Mutating a minibinder against a halobacterial cupin protein

The target is a cupin domain-containing protein from Halobacteria.

Target sequence: MPRDYDRSAVPSVYDLASVEPYRSEPGFEQVVFRGIDQMIGFSRIGPEKVDGEPHTHPYEQMNMLVEGRLDFLVDGERVELEPYDTLAIPPEVPHTSRALEDETATLLAFWPLREDRLDGTAYQREFPEL

Starting binder: MRLLYEKRVADDLAVQIRESDSGRLFLAVKYEHDGETYDKLFSAPDADAAELEELADEVAEAGTPRSNVRRLFSENGIAFEVLNQ

The two are predicted to dock like this:
Amino acid sequence: MPRDYDRSAVPSVYDLASVEPYRSEPGFEQVVFRGIDQMIGFSRIGPEKVDGEPHTHPYEQMNMLVEGRLDFLVDGERVELEPYDTLAIPPEVPHTSRALEDETATLLAFWPLREDRLDGTAYQREFPEL
Amino acid sequence: MRLLYEKRVADDLAVQIRESDSGRLFLAVKYEHDGETYDKLFSAPDADAAELEELADEVAEAGTPRSNVRRLFSENGIAFEVLNQ
């Protein structure tokens, strides 16, 4: 069921530059855009990113590469992405990514809305309330 | 986030326990590299602050705190999720 929300509070177009990105390590930074039912991660992934340990989570992650080249390690298999390639990762499947060139990659990641993920992320503060 | 506990390892490296406005607890490895500050966050929804403070001490005493966090969570039986990866 779609959530109810106050339609008079529909958010305006959101400016990526208005949020200081969250930086977990050199070569990785992320801003999250939250909606009512979904979240979008906007990630910049550079060649300095050295943490290659895969992780899991109990929800699907869909990805679309926008810029650069990116190598995903998904359940032990390498999958190379070029701009506009998309990749769906099922729940609980281990994955991690790295840039393939001296160029920073721009990746969109899509998740179901997870309020517990918002607490630890940099995200826009104006959004529809339920 | 509110800082609940900090174990400083070096001038440029600390292990912290933080609490969000919603009351969720996180272990953070905060460090500097080439003049920039980074935070590696681990959420631990089933742990209380005392458990996480003990874990933070173990992480801080590990030879490479940044690379030992996941192992130490698992060894202590504390469920976690790595954020921003």

The structures and binding effects described here, however plausible, are computed predictions rather than measurements.

1. R24E reverses a charge on the binder's third strand, where the arginine lies against target D116 and forms a salt bridge with D119. The predicted effect on binding is neutral, so the starting design remains the incumbent, or best so far. The glutamate pairs with target R117 but sits near the like charge of D116, and the gains and losses may cancel.

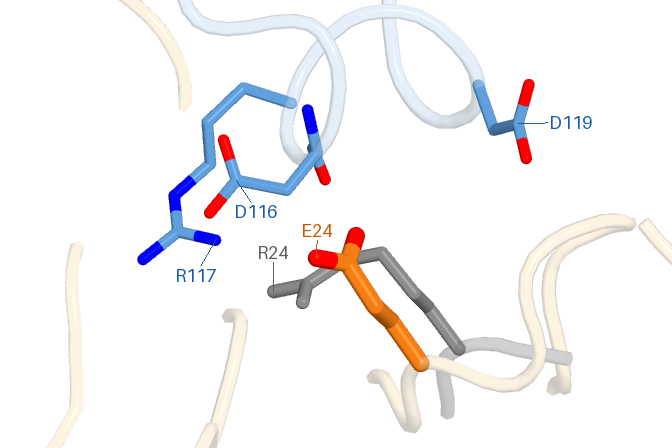
R24E near target D116, R117 and D119, with the old side chain gray, the new one orange and target residues blue. Dashes in these pictures mark polar contacts in a single prediction; the text follows the consensus of the predictions, so the two can differ.

2. S20D replaces a second-strand serine that hydrogen bonds to target D119. The variant is predicted to be a worse binder than the incumbent. No reliable bound structure emerges, but a carboxylate placed beside that aspartate would likely be repelled.

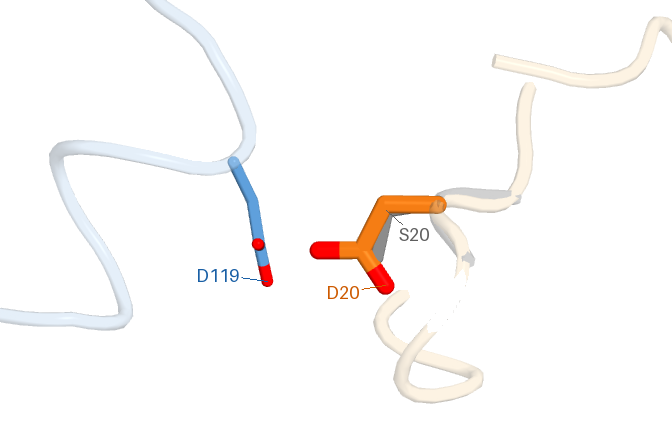
S20D laid onto the earlier design's pose, beside target D119.

3. R24Y swaps the arginine that touches target D116 and D119 for an aromatic residue. Relative to the incumbent, it probably binds better according to the model, and it is carried forward. The tyrosine gives up the salt bridge and rests against target E115 and D116, suggesting that a broad ring suits this helical surface better than either charge tried.

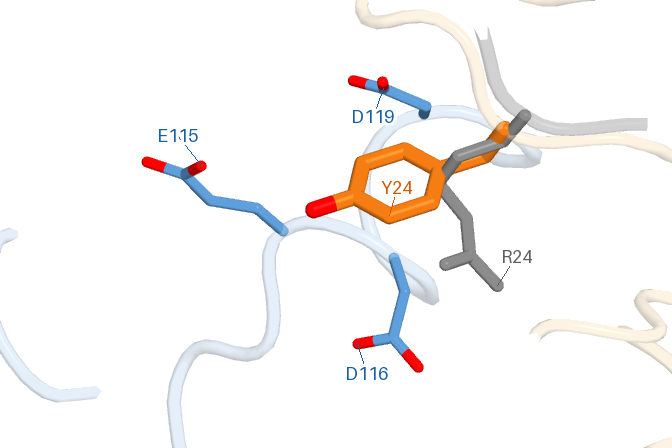
R24Y with target E115, D116 and D119.

4. F26S shrinks a third-strand residue whose ring covers target D119 and G120. The computed effect is detrimental. Serine makes no lasting contact, and neighboring binder S22 loses its hydrogen bond to target D119. Glycine leaves the target's backbone exposed, and a serine is probably too short to cover it.

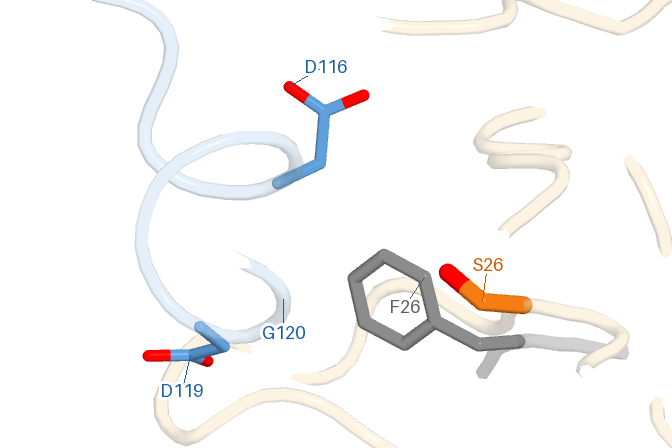
F26S with target D116, D119 and G120.

5. S20V puts a branched, nonpolar side chain in place of the serine bonded to target D119. The variant is modelled as a worse binder than the incumbent. Valine still touches the aspartate but cannot hydrogen bond to it. Together with step 2, this suggests the position needs a small hydrogen bond donor.

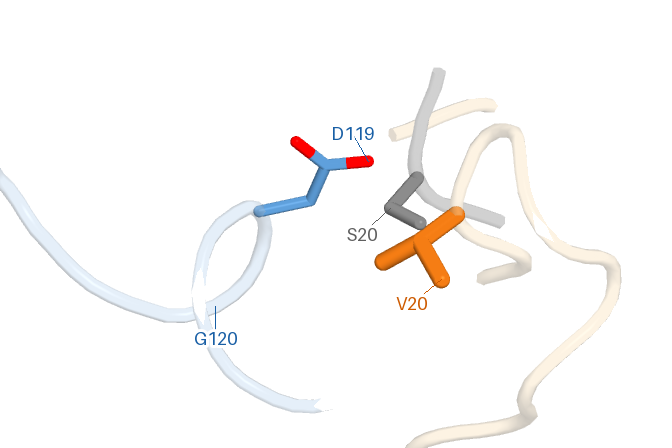
S20V with target D119 and G120.

6. Y38A removes a fourth-strand ring that lies along target R23, S24, E25 and P26. Relative to the incumbent, it is expected to bind far worse. The binder can no longer be placed with confidence, plausibly because the ring anchors it to this stretch of the target.

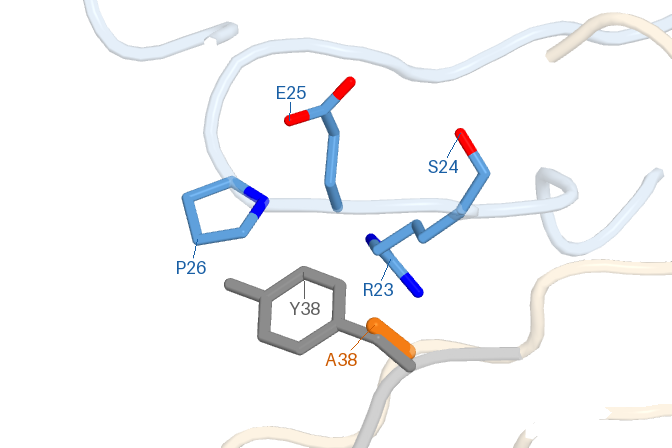
Y38A laid onto the earlier design's pose, with target R23, S24, E25 and P26.

7. Y38L puts leucine in place of that same tyrosine along target R23 to P26. The predicted effect is detrimental. Leucine reaches target R23, E25 and P26 but misses S24. Aliphatic bulk seems to do only part of the flat ring's job.

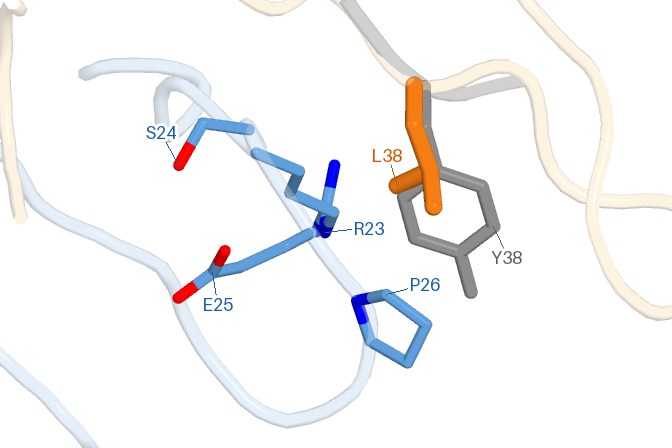
Y38L with target R23, S24, E25 and P26.

8. F26L and D39I come together. The phenylalanine covers target D119 and G120, while the aspartate's backbone hydrogen bonds to target Y22 and the backbone of R23. The variant is predicted to be a far worse binder than the incumbent. With no trustworthy complex to inspect, the contacts cannot explain the loss or assign it to either mutation.

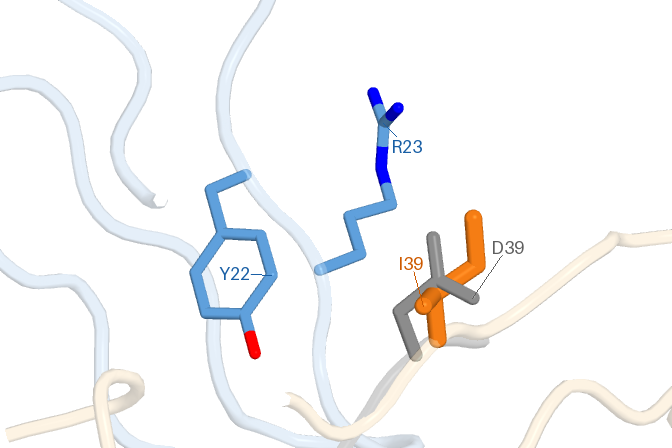
D39I with target Y22 and R23.

9. Q85I changes the binder's C-terminal residue, which leans on target H55. Relative to the incumbent, it is expected to bind better, and it joins R24Y. The isoleucine settles among target F28, S43, L107 and W111, and its backbone hydrogen bonds to target Q61. Burying a hydrocarbon side chain in this largely nonpolar pocket is the likely benefit.

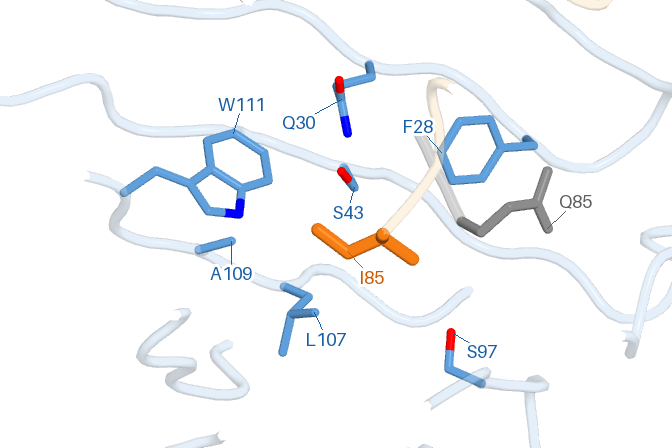
Q85I with target F28, Q30, S43, S97, L107, A109 and W111.

10. Y31F and E81H alter a tyrosine bonded to the backbone of target S24 and a loop glutamate that touches target H57, hydrogen bonds to Y59 and pairs with R117. The modelled effect is severely detrimental. The phenylalanine meets target E25 and P26, while the histidine only grazes the target. Losing the glutamate's polar contacts is a plausible cause, though this step cannot separate the mutations.

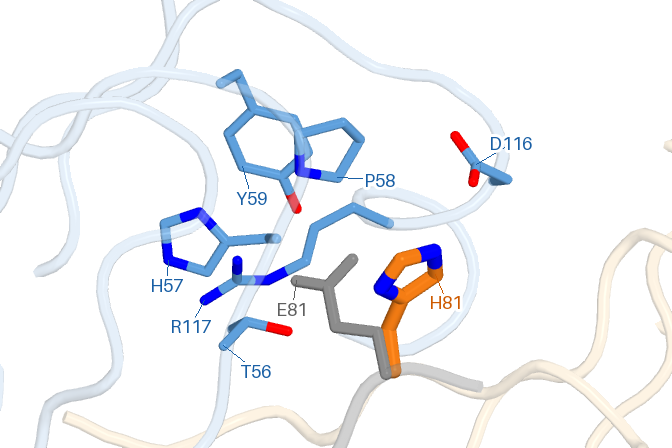
E81H with target T56, H57, P58, Y59, D116 and R117.

11. R70Q and N84Y replace a helix arginine paired with target D51 and E53, and a tail asparagine that touches target H55 and bonds through its backbone to Q30 and R117. The variant is predicted to be about as good a binder as the incumbent, which stays. The glutamine loses the salt bridges, while the tyrosine hydrogen bonds to target E25 and K49 and contacts F28. These changes may offset each other, or both may matter little.

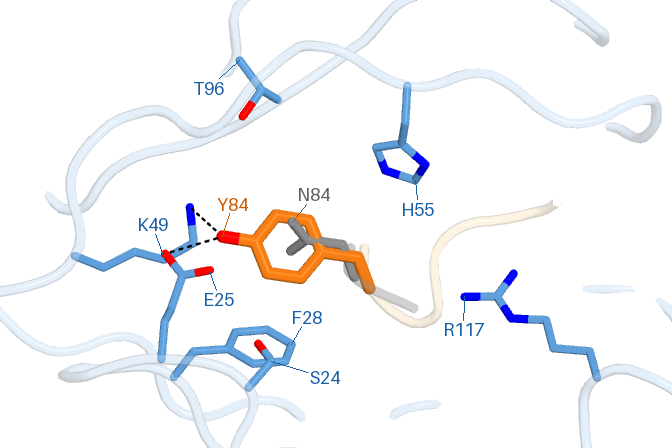
N84Y with target S24, E25, F28, K49, H55, T96 and R117.

12. S22R and V82D change two loop residues, a serine hydrogen bonded to target D119 and a valine against target H55. Relative to the incumbent, the pair is predicted to bind better, and both are kept. The arginine forms salt bridges with target E115 and D119, despite nearby R34, and the aspartate adds a hydrogen bond to target H55. Either or both could account for the gain.

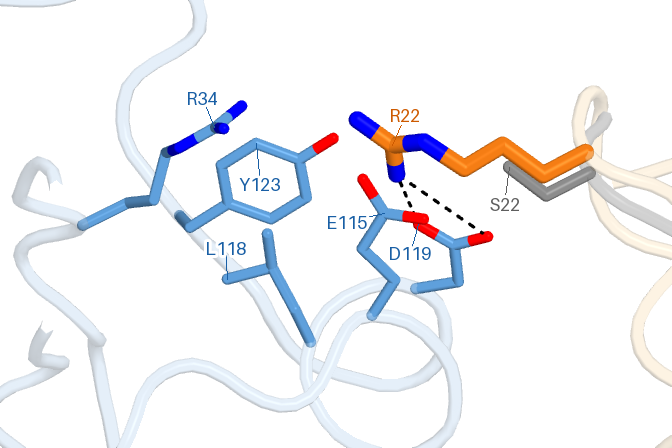
S22R with target R34, E115, L118, D119 and Y123.

13. R22N and D39Q remove the charges of the arginine bridging target E115 and D119 and the aspartate whose backbone holds target Y22 and R23. The computed effect is detrimental. The asparagine hydrogen bonds to target D119 but does not reach E115, while the glutamine preserves the backbone bonds. The lost salt bridges look like the cause, though neither mutation is isolated.

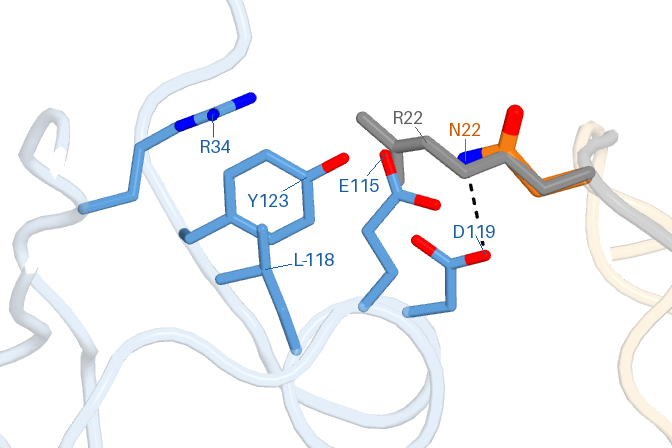
R22N with target R34, E115, L118, D119 and Y123.

14. P45V and N84M replace a loop proline that just brushes target D116 and the asparagine whose backbone bonds to target R117. The variant is modelled as a worse binder than the incumbent. The valine has no stable contact, while the methionine meets target S24, F28 and D51. These added contacts do not explain the result, though losing proline's rigidity might.

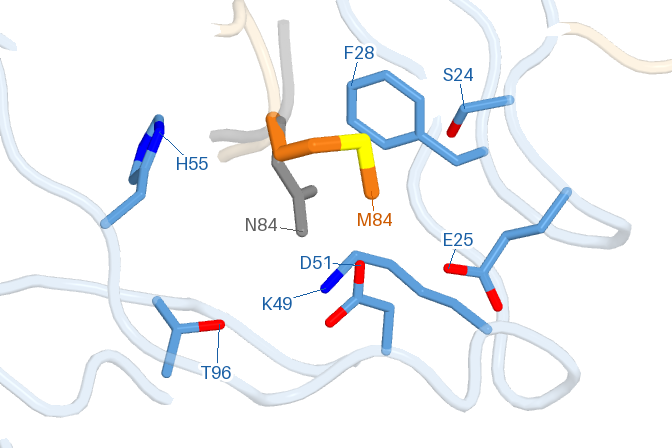
N84M with target S24, E25, F28, K49, D51, H55 and T96.

15. Y31F, now alone, deletes the hydroxyl bonded to the backbone of target S24. Relative to the incumbent, it is expected to bind about the same, and it is not kept. The ring rests against target E25, so the hydroxyl appears dispensable. That points to E81H as the main problem in step 10, although the background has since changed.

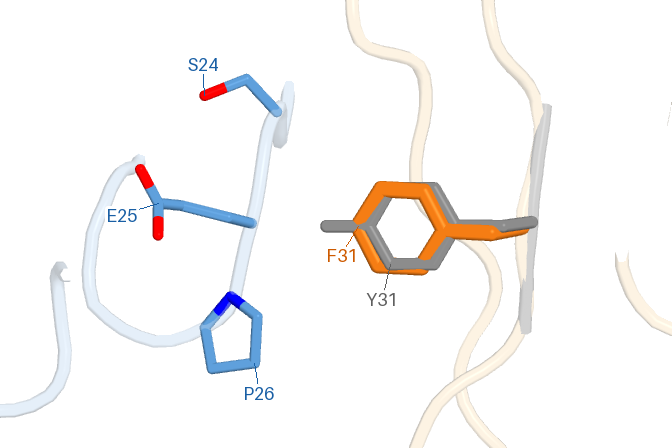
Y31F with target S24, E25 and P26.

16. D39E and R70E lengthen the aspartate beside target Y22 and R23 and reverse the charge of the arginine paired with target D51. The predicted effect is detrimental. Binder E39 keeps the backbone bonds, but E70 scarcely reaches the target, and binder K40 also loses its salt bridge to target D51. An acid facing target D51 and E53 is the likelier culprit, though it is not tested alone.

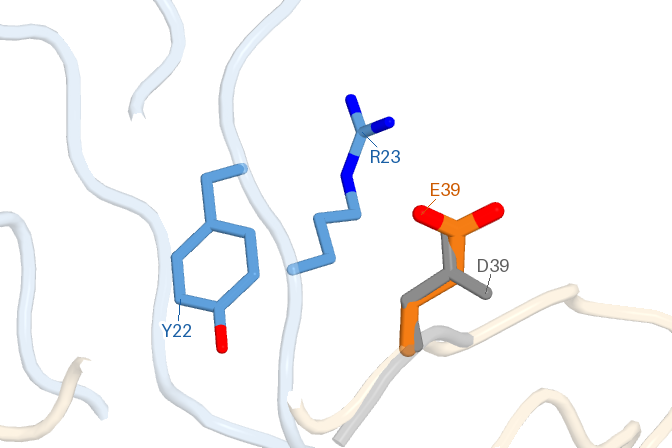
D39E with target Y22 and R23.

17. R22Y puts a ring in place of the arginine paired with target E115 and D119. The variant is computed to be a worse binder than the incumbent. The tyrosine merely leans on target D119, with no salt bridge. This single mutation supports the idea that positive charge helps here.

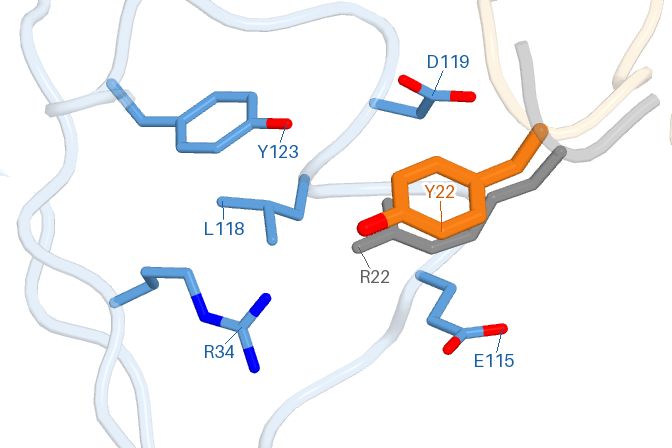
R22Y with target R34, E115, L118, D119 and Y123.

18. N84G strips the side chain from the asparagine that bonds to target R117 through its backbone. Relative to the incumbent, it is predicted to bind about the same, so the asparagine stays. The glycine's backbone bonds to target H55 instead, suggesting that the asparagine side chain contributes little.

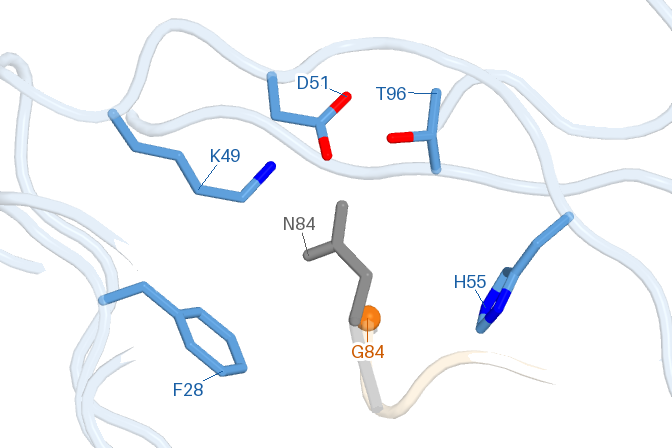
N84G with target F28, K49, D51, H55 and T96.

19. Y38D puts a short acid in place of the ring spanning target R23 to P26. The modelled effect is detrimental. The aspartate gains a salt bridge with target R23 but loses touch with P26. As with alanine and leucine, the smaller side chain apparently cannot replace the ring's broad surface.

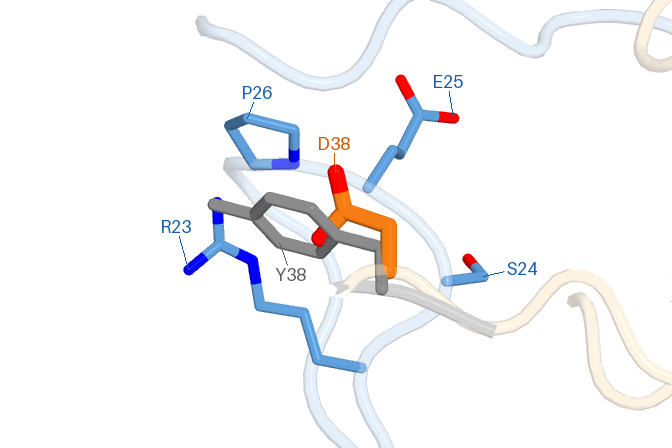
Y38D with target R23, S24, E25 and P26.

The best design overall comes from step 12. It carries S22R, R24Y, V82D and Q85I, and is predicted to bind far better than the start, with a confidently modelled interface.

Final binder: MRLLYEKRVADDLAVQIRESDRGYLFLAVKYEHDGETYDKLFSAPDADAAELEELADEVAEAGTPRSNVRRLFSENGIAFEDLNI

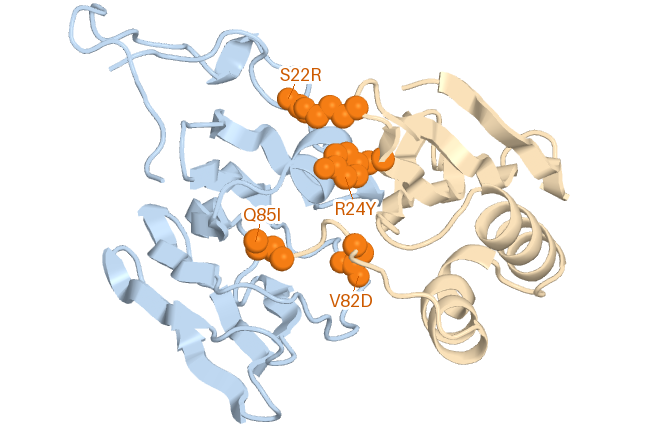
The whole final complex, with the target pale blue, the binder pale orange and side chains that differ from the start as orange spheres.

At the target's acidic helical patch, E115 to G120, the predictions favor a small hydrogen bond donor at binder position 20, arginine at 22, and aromatic rings at 24 and 26. Placement seems to matter as much as charge, since arginine outranks tyrosine at 22 while the reverse holds at 24.

Along target Y22 to P26, they favor tyrosine at binder position 38, beside the backbone hydrogen bonds of position 39. Every variant that changes binder D39 fares worse, but each carries a second mutation, so its side chain preference is unresolved.

In the binder's tail, they favor a hydrophobic residue at 85, where isoleucine ends up among target F28, I45, L107, A109 and W111. Glutamate at 81 appears to suit target Y59 and R117, and aspartate at 82 fits against target H55, though its separate contribution is unknown. Binder position 31 tolerates phenylalanine, and 84 tolerates glycine.

The predictions argue against shrinking the binder's rings at 26 and 38, putting an acid or a nonpolar residue at 20, or removing the charge at 22. On the weaker evidence of paired mutations, they also disfavor losing the acid at 81 or introducing one at 70.